Q: The target is a DUF4226 domain-containing protein from Mycolicibacterium.

Target sequence: MAGQSSEPSGSIPEHEDRLVARNAKISAADRELEDIITGAYENAVNSKARLTRISEEIEQRAAAQESLPDDSPMVGRELHQFLLAKQQEIAKIVTDAAADAAARRDRLRQLSFDDSTSPQA

Starting nanobody, numbered sequentially: QVQLVESGGGSVQAGGSLRLSCAASGSFSIILGMGWYRQAPGKQRELVAAIALLGETKYADFVKGRFTISRDNAKNTVYLQMNSLKPEDTAVYYCKAIVPNPGGRRGTIAYWGQGTQVTVSS

Backbone model:
């Protein structure tokens, strides 16, 4: 696993205990890294699914608008209101995705693979 | 169904450099992350460096700026440039790739390469 801590300490039992503790810490850090990567992927998939649904709704509305028999002002206002709502939904999805990415980047930055770290309890 | 093939290992004197490569092939939609791990005799496998799909990197603290991970998305290949090598860096280096579970299921699965030996003599 990670670069071994070359402890010069004496007894075999003491050395073994440090190796077990170090290996457990290394394993936990690797699992956290995988969790960060997996969560980022799942959030991206969710955001993409939400954006895809919005795209489908816009396409369906465009198709329905094309089959309407006129260009009345009421139909135009309803289309405008629909598109504005979709723009707001898209902005929220993008903002939420950016916030999640920033949070996961912070988790990655704080992640440590060295047992010399002394975190507060 | 993902195969990872490492190359670039070998013997070098302390202070020298090596560049490892790991090419991914097989059946996958996307590689979410790739990384390098190492295992010295009698030790557990440990992270050396990882790089995520969008380029975020993480290094083990023992690297101390000596190694650089990078990737070529077009070739599905990750590289590890290792400079200022020390005898303590002697180990088998393994490539790891994280891909989505197949069939649209949640989660990911990890694949490992067979490893490439790096030996640093004093």

All structures and binding effects here are computed predictions, not experimental measurements.

What does Ile98→Leu do in the nanobody's CDR3?

A: It is predicted to improve binding and becomes the running best. Both side chains rest against target Glu34 and Ile37, while the pose shifts and binder Leu47 loses touch with target Leu33. These contacts don't explain the gain, though leucine's shape may fit better.

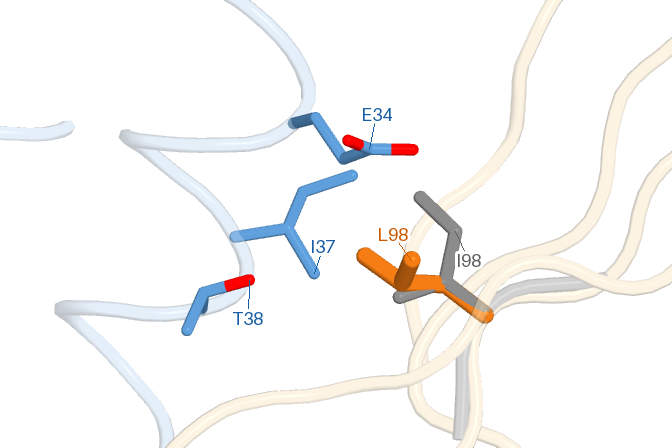
Ile98→Leu near target Glu34, Ile37 and Thr38, with the old binder overlaid on the new pose (old side chain gray, new orange, target blue). Throughout, dashed lines are the polar contacts of just the one model drawn; only those that persist from model to model count as bonds in the text.

Q: With Leu98 kept, what about Glu56→Ile/Lys58→Trp/Lys96→Tyr?

A: Affinity is expected to fall sharply, and no reliable pose emerges. In the binder's CDR2, Glu56 lay against target Leu108, and Lys58 hydrogen-bonded to the backbone of target Leu108, Arg109 and Leu111. CDR3's Lys96 formed salt bridges with target Asp30 and Glu34. Losing the lysines is a plausible cause, but the substitutions can't be judged separately.

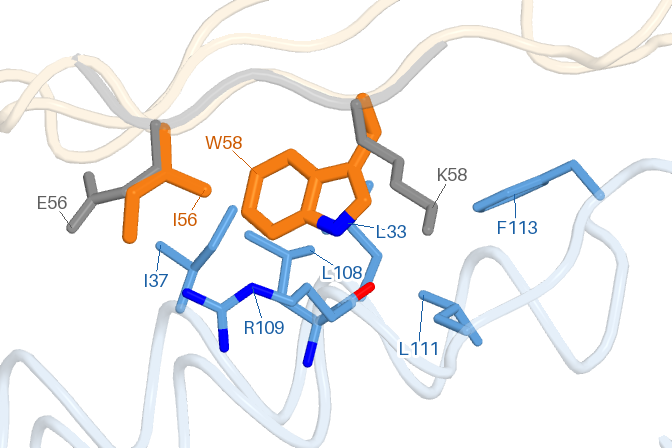
Lys58→Trp and Glu56→Ile overlaid on the earlier pose, near target Leu33, Leu108, Leu111 and Phe113.

Q: How does Pro100→Ile in CDR3 compare?

A: Predicted binding is essentially unchanged, so proline stays. Either residue sits against target Tyr41. As the pose shifts, the binder gains nonpolar contacts with target Leu33, Ile37 and Tyr41, but its Gly107 loses a backbone hydrogen bond to target Glu42. These changes may cancel.

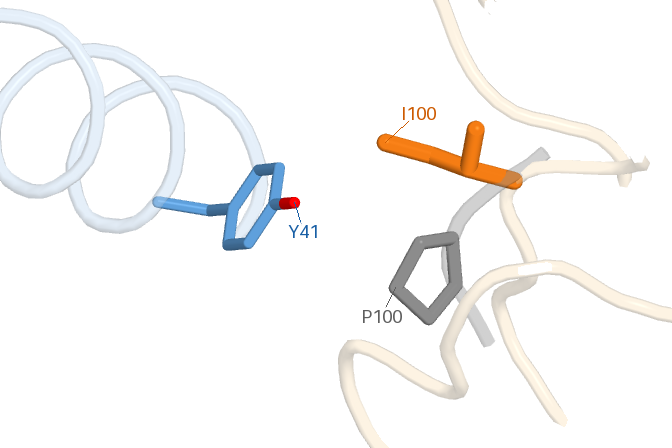
Pro100→Ile beside target Tyr41.

Q: And Leu98→Phe?

A: This is predicted to impair binding severely, leaving the docking uncertain. Leucine nestled against target Glu34 and Ile37, and a rigid aromatic ring is probably too bulky for that spot on the helix.

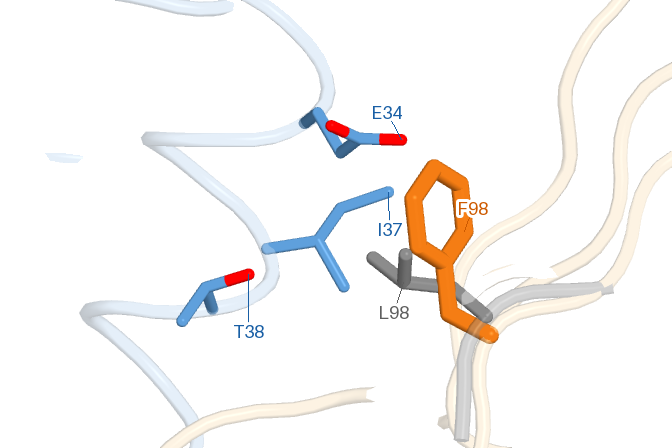
Leu98→Phe overlaid on the earlier pose, near target Glu34, Ile37 and Thr38.

Q: What happens with Arg106→Tyr, also in CDR3?

A: Expected affinity stays about level, and arginine is retained. Tyrosine still touches target Glu42 but cannot form the salt bridge, while a shifted pose brings binder Arg105 against target Val45. The bridge appears dispensable, or the new contact offsets its loss.

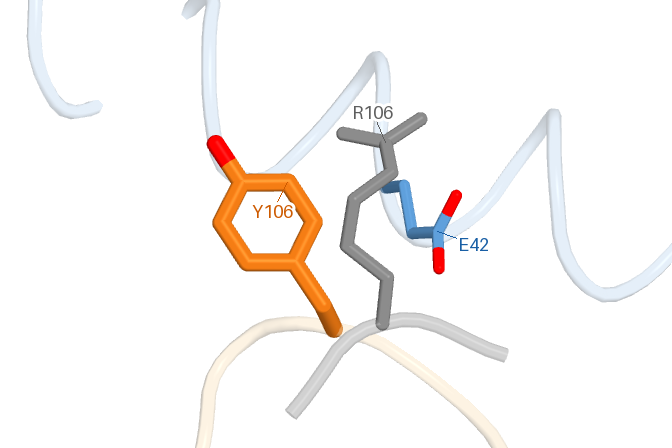
Arg106→Tyr beside target Glu42.

Q: What about Leu32→Asn in CDR1?

A: The substitution is expected to reduce affinity greatly, and the binder has no dependable placement. Leucine lay against target Tyr41. A polar amide likely makes a poor replacement for hydrocarbon beside that ring.

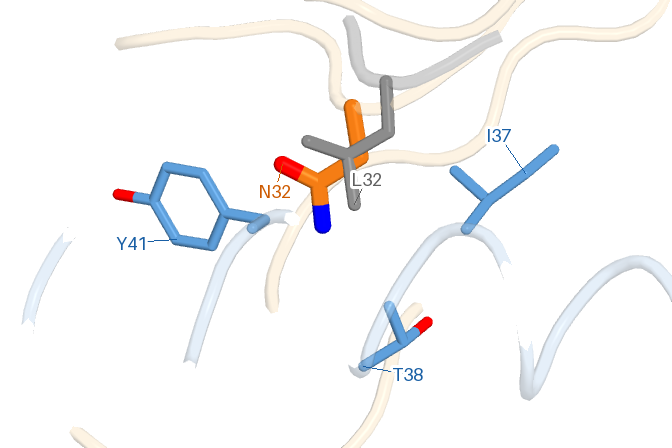
Leu32→Asn near target Ile37, Thr38 and Tyr41.

Q: How does the mutant Leu53→Phe/Leu98→Arg/Thr108→Ser fare?

A: Predicted binding is far weaker, with no trustworthy pose. The binder's Leu53, in CDR2, had no steady contact, whereas its Thr108, in CDR3, touched and hydrogen-bonded to target Thr38. Serine keeps a hydroxyl but loses a methyl, and arginine puts a long, charged chain beside target Ile37. Any of the three could contribute.

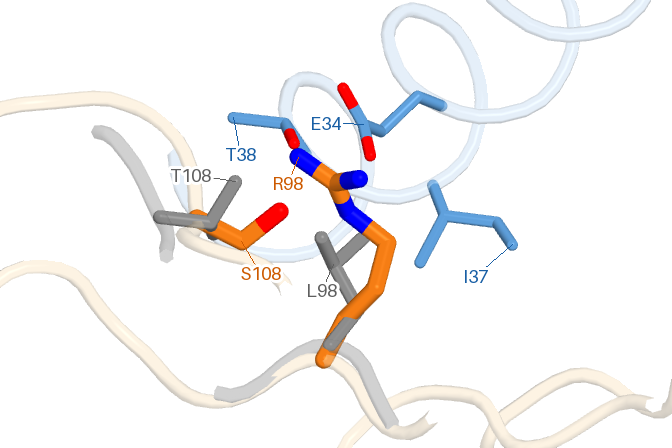
Leu98→Arg and Thr108→Ser overlaid on the earlier pose, near target Glu34, Ile37 and Thr38.

Q: And Leu98→Arg/Pro100→Trp/Ala110→Asn, all in CDR3?

A: Together they are predicted to impair binding heavily, and the complex is unresolved. Binder Ala110 only grazed target Glu34, but the other substitutions enlarge residues that lay against target Glu34, Ile37 and Tyr41. Crowding is possible, though no single cause is isolated.

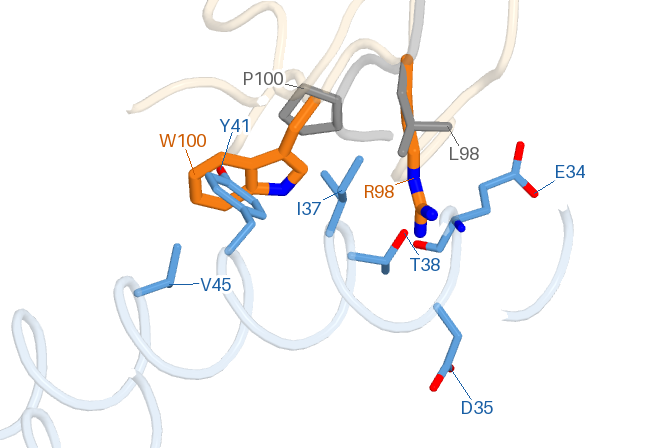
Leu98→Arg and Pro100→Trp overlaid on the earlier pose, near target Glu34, Ile37 and Tyr41.

Q: What comes of Thr57→Trp/Leu98→His/Arg106→Ala?

A: A large drop in affinity is expected, without a credible pose. The binder's Thr57, in CDR2, merely brushed target Leu108, and alanine gives up the salt bridge to target Glu42. Since tyrosine also lost that bridge without predicted harm, histidine's polar ring beside target Ile37 is a likelier suspect, though unproven.

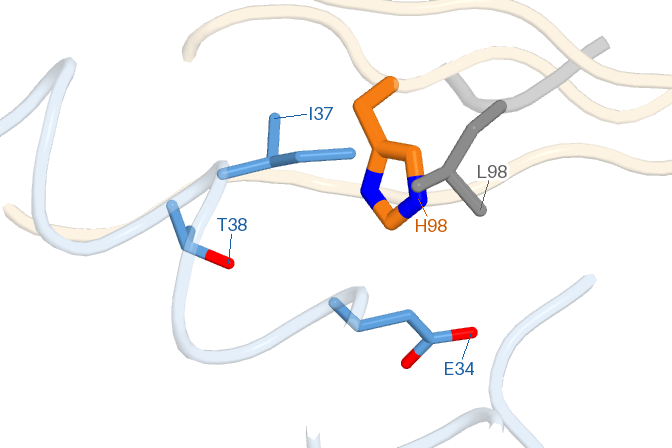
Leu98→His near target Glu34, Ile37 and Thr38.

Q: What about Ala50→Leu/Pro100→Ile/Ala110→Arg?

A: Predicted binding hardly changes, so none is carried forward. The binder's Leu50, in CDR2, presses on target Leu33 and Ile37, where alanine barely reached Leu33. Its Arg110 touches target Ile26 and forms a salt bridge with target Glu34, and its Ile100 stays on target Tyr41.

However, the pose shifts. Binder Leu98 leaves target Ile37, and hydrogen bonds from binder Lys58 to target Arg109 and binder Gly107 to target Glu42 disappear. The new contacts seem to come at the cost of old ones.

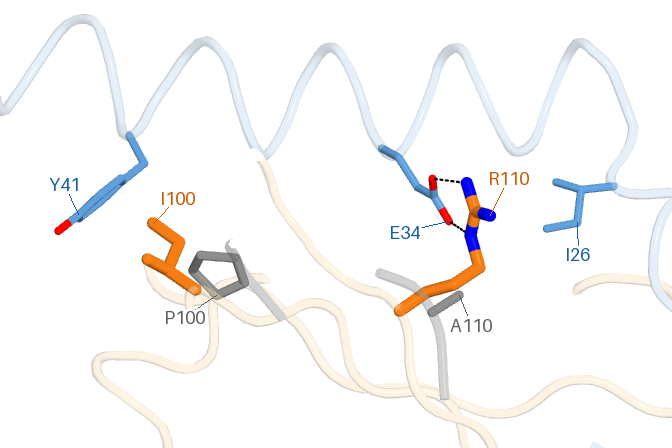
Ala110→Arg and Pro100→Ile near target Ile26, Glu34 and Tyr41.

Q: How does Glu56→Trp/Lys96→Asn/Gly107→Tyr do?

A: It is expected to reduce affinity drastically, and no pose is convincing. Asparagine cannot keep the salt bridges to target Asp30 and Glu34. Large rings also replace the glutamate beside target Leu108 and the glycine whose backbone bonded to target Glu42. Lost charge, added bulk or both may be responsible.

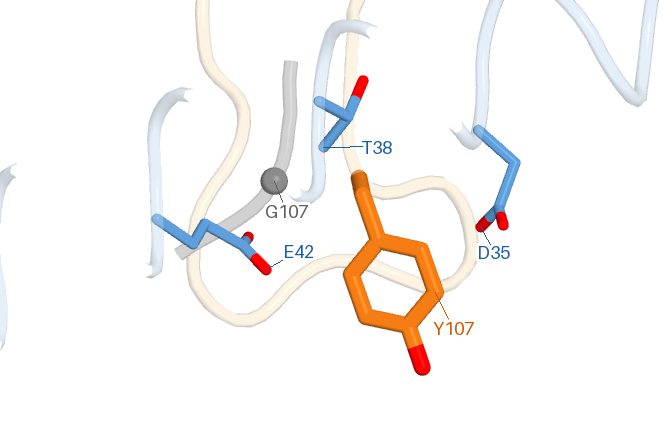
Gly107→Tyr overlaid on the earlier pose, near target Asp35, Thr38 and Glu42.

Q: What does Lys58→Glu do alone?

A: The charge reversal is predicted to impair binding. Lysine lay along target Leu108, Leu111 and Phe113 and hydrogen-bonded to the backbone there. In a shifted pose, glutamate keeps only the contact with target Leu108. This suggests the end of the target helix suits a long, positive side chain that can donate hydrogen bonds to backbone carbonyls.

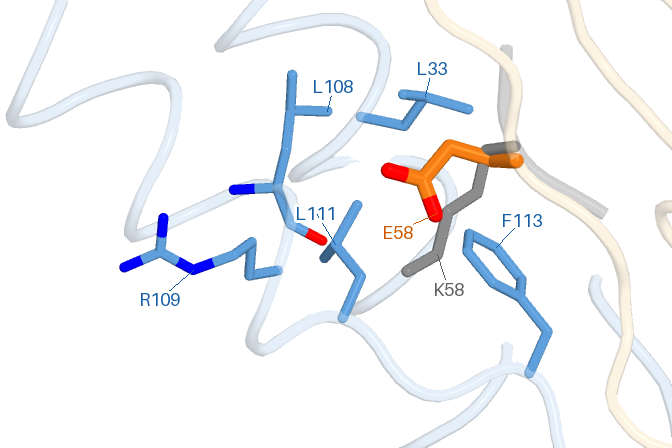
Lys58→Glu near target Leu108, Arg109, Leu111 and Phe113.

Q: And Leu98→Gln/Pro100→Tyr/Gly107→Leu?

A: Expected affinity is much lower, and the binder's position is uncertain. Glutamine brings polarity next to target Ile37, tyrosine adds bulk at target Tyr41, and leucine may restrict the glycine backbone that reached target Glu42. Their separate effects are unknown.

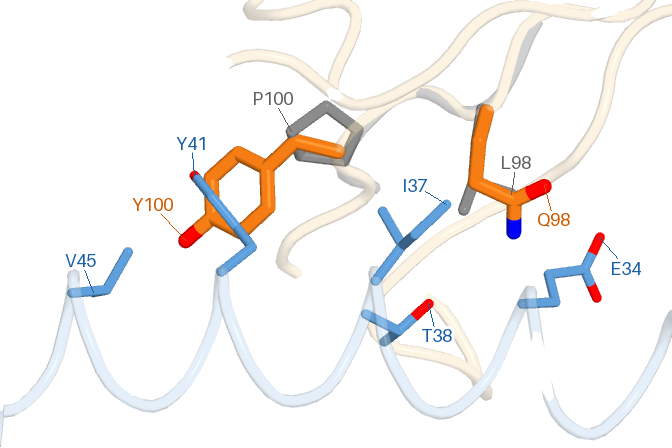
Leu98→Gln and Pro100→Tyr overlaid on the earlier pose, near target Glu34, Ile37 and Tyr41.

Q: What about Leu98→Trp by itself?

A: Tryptophan is predicted to impair binding greatly, with no reliable pose. As with phenylalanine, the space leucine occupied against target Glu34 and Ile37 seems unable to take a large ring.

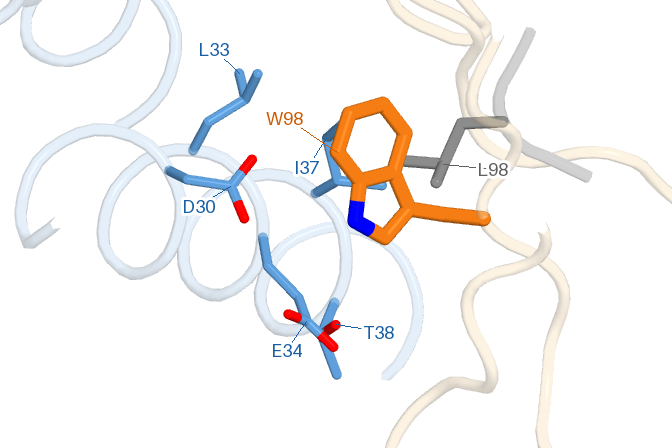
Leu98→Trp near target Asp30, Leu33, Glu34, Ile37 and Thr38.

Q: How does Ile30→Ser/Leu32→Val/Ala52→Gly fare?

A: This mutant is expected to enhance affinity and becomes the running best. In the binder's CDR1, Ser30 hydrogen-bonds to target Tyr41, which isoleucine only grazed, and Val32 keeps contact with that tyrosine while adding target Ile37. Its Gly52, in CDR2, lightly touches target Ile37, where alanine had no steady contact.

In the shifted pose, binder Leu47 and Lys58 meet target Leu33 and binder Leu53 meets target Tyr41, although the bond from Lys58 to target Arg109 is lost. Smaller side chains may let the surfaces settle closer, but the credit belongs to the set.

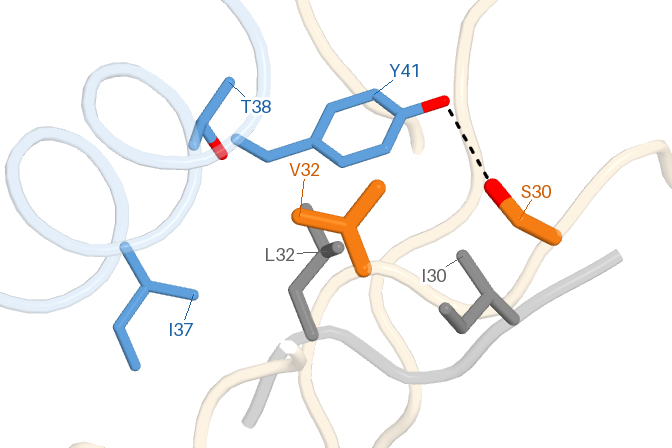
Leu32→Val and Ile30→Ser near target Ile37, Thr38 and Tyr41.

Q: With those kept, what does Leu53→Ser do?

A: It is predicted to improve binding, giving a new running best. Serine scarcely touches target Tyr41, which leucine leaned on. Yet binder Ala50 now contacts target Leu33, and binder Leu54 gains a backbone hydrogen bond to target Arg105. Less bulk may allow CDR2 to seat better.

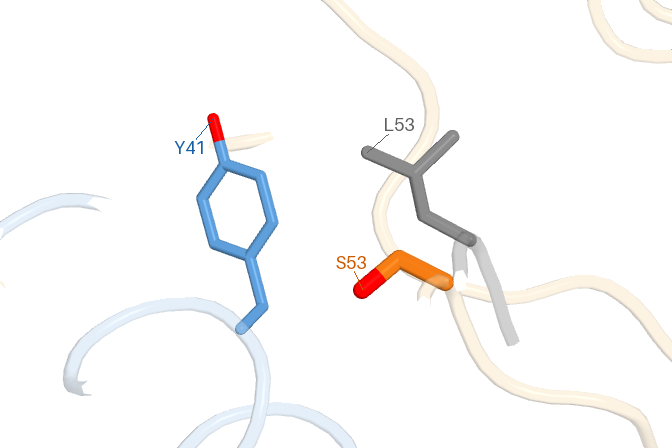
Leu53→Ser beside target Tyr41.

Q: And Glu56→Phe on that background?

A: Phenylalanine is expected to reduce affinity, so glutamate stays. The ring keeps the contact with target Leu108 and adds target Ala40, Ala101 and Arg105. However, binder Ala50 leaves target Leu33, and binder Leu54 loses its bond to target Arg105. The ring may prop CDR2 away from its better seating.

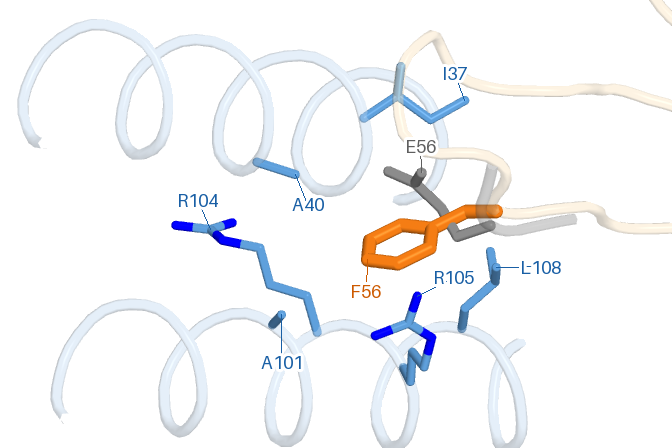
Glu56→Phe near target Ala40, Ala101, Arg105 and Leu108.

Q: Which design is best overall?

A: The one carrying Ile30→Ser/Leu32→Val/Ala52→Gly/Leu53→Ser/Ile98→Leu. It is predicted to bind far better than the start, though its modelled interface is only moderately certain.

Final sequence: QVQLVESGGGSVQAGGSLRLSCAASGSFSSIVGMGWYRQAPGKQRELVAAIGSLGETKYADFVKGRFTISRDNAKNTVYLQMNSLKPEDTAVYYCKALVPNPGGRRGTIAYWGQGTQVTVSS

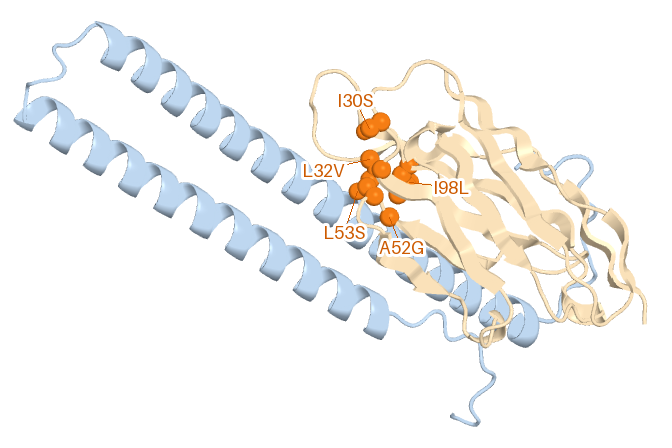
The final complex, with the target pale blue, the binder pale orange and side chains that differ from the start as orange spheres.

Q: What does this target want from a binder?

A: The predictions favor modest nonpolar side chains along the target helix bearing Glu34, Ile37 and Tyr41: leucine at binder position 98, valine or leucine at 32, and proline or isoleucine at 100. Small residues at binder positions 30, 52 and 53 accompany the predicted gains, with Ser53 supported on its own.

Polar anchors surround this patch. Binder Lys58 bonds to the target backbone at Leu108, Arg109 and Leu111, and binder Leu47 lies against target Leu33 and Phe113. The favored design also keeps its Tyr37 and Lys96 at target Asp30, Lys96 at target Glu34, Thr108 at target Thr38 and Gly107 at target Glu42, though none of those is tested alone.

In the binder, the predictions argue against large rings at 98, asparagine at 32, glutamate at 58 and phenylalanine at 56. Added contacts seem to help little when they displace existing hydrogen bonds.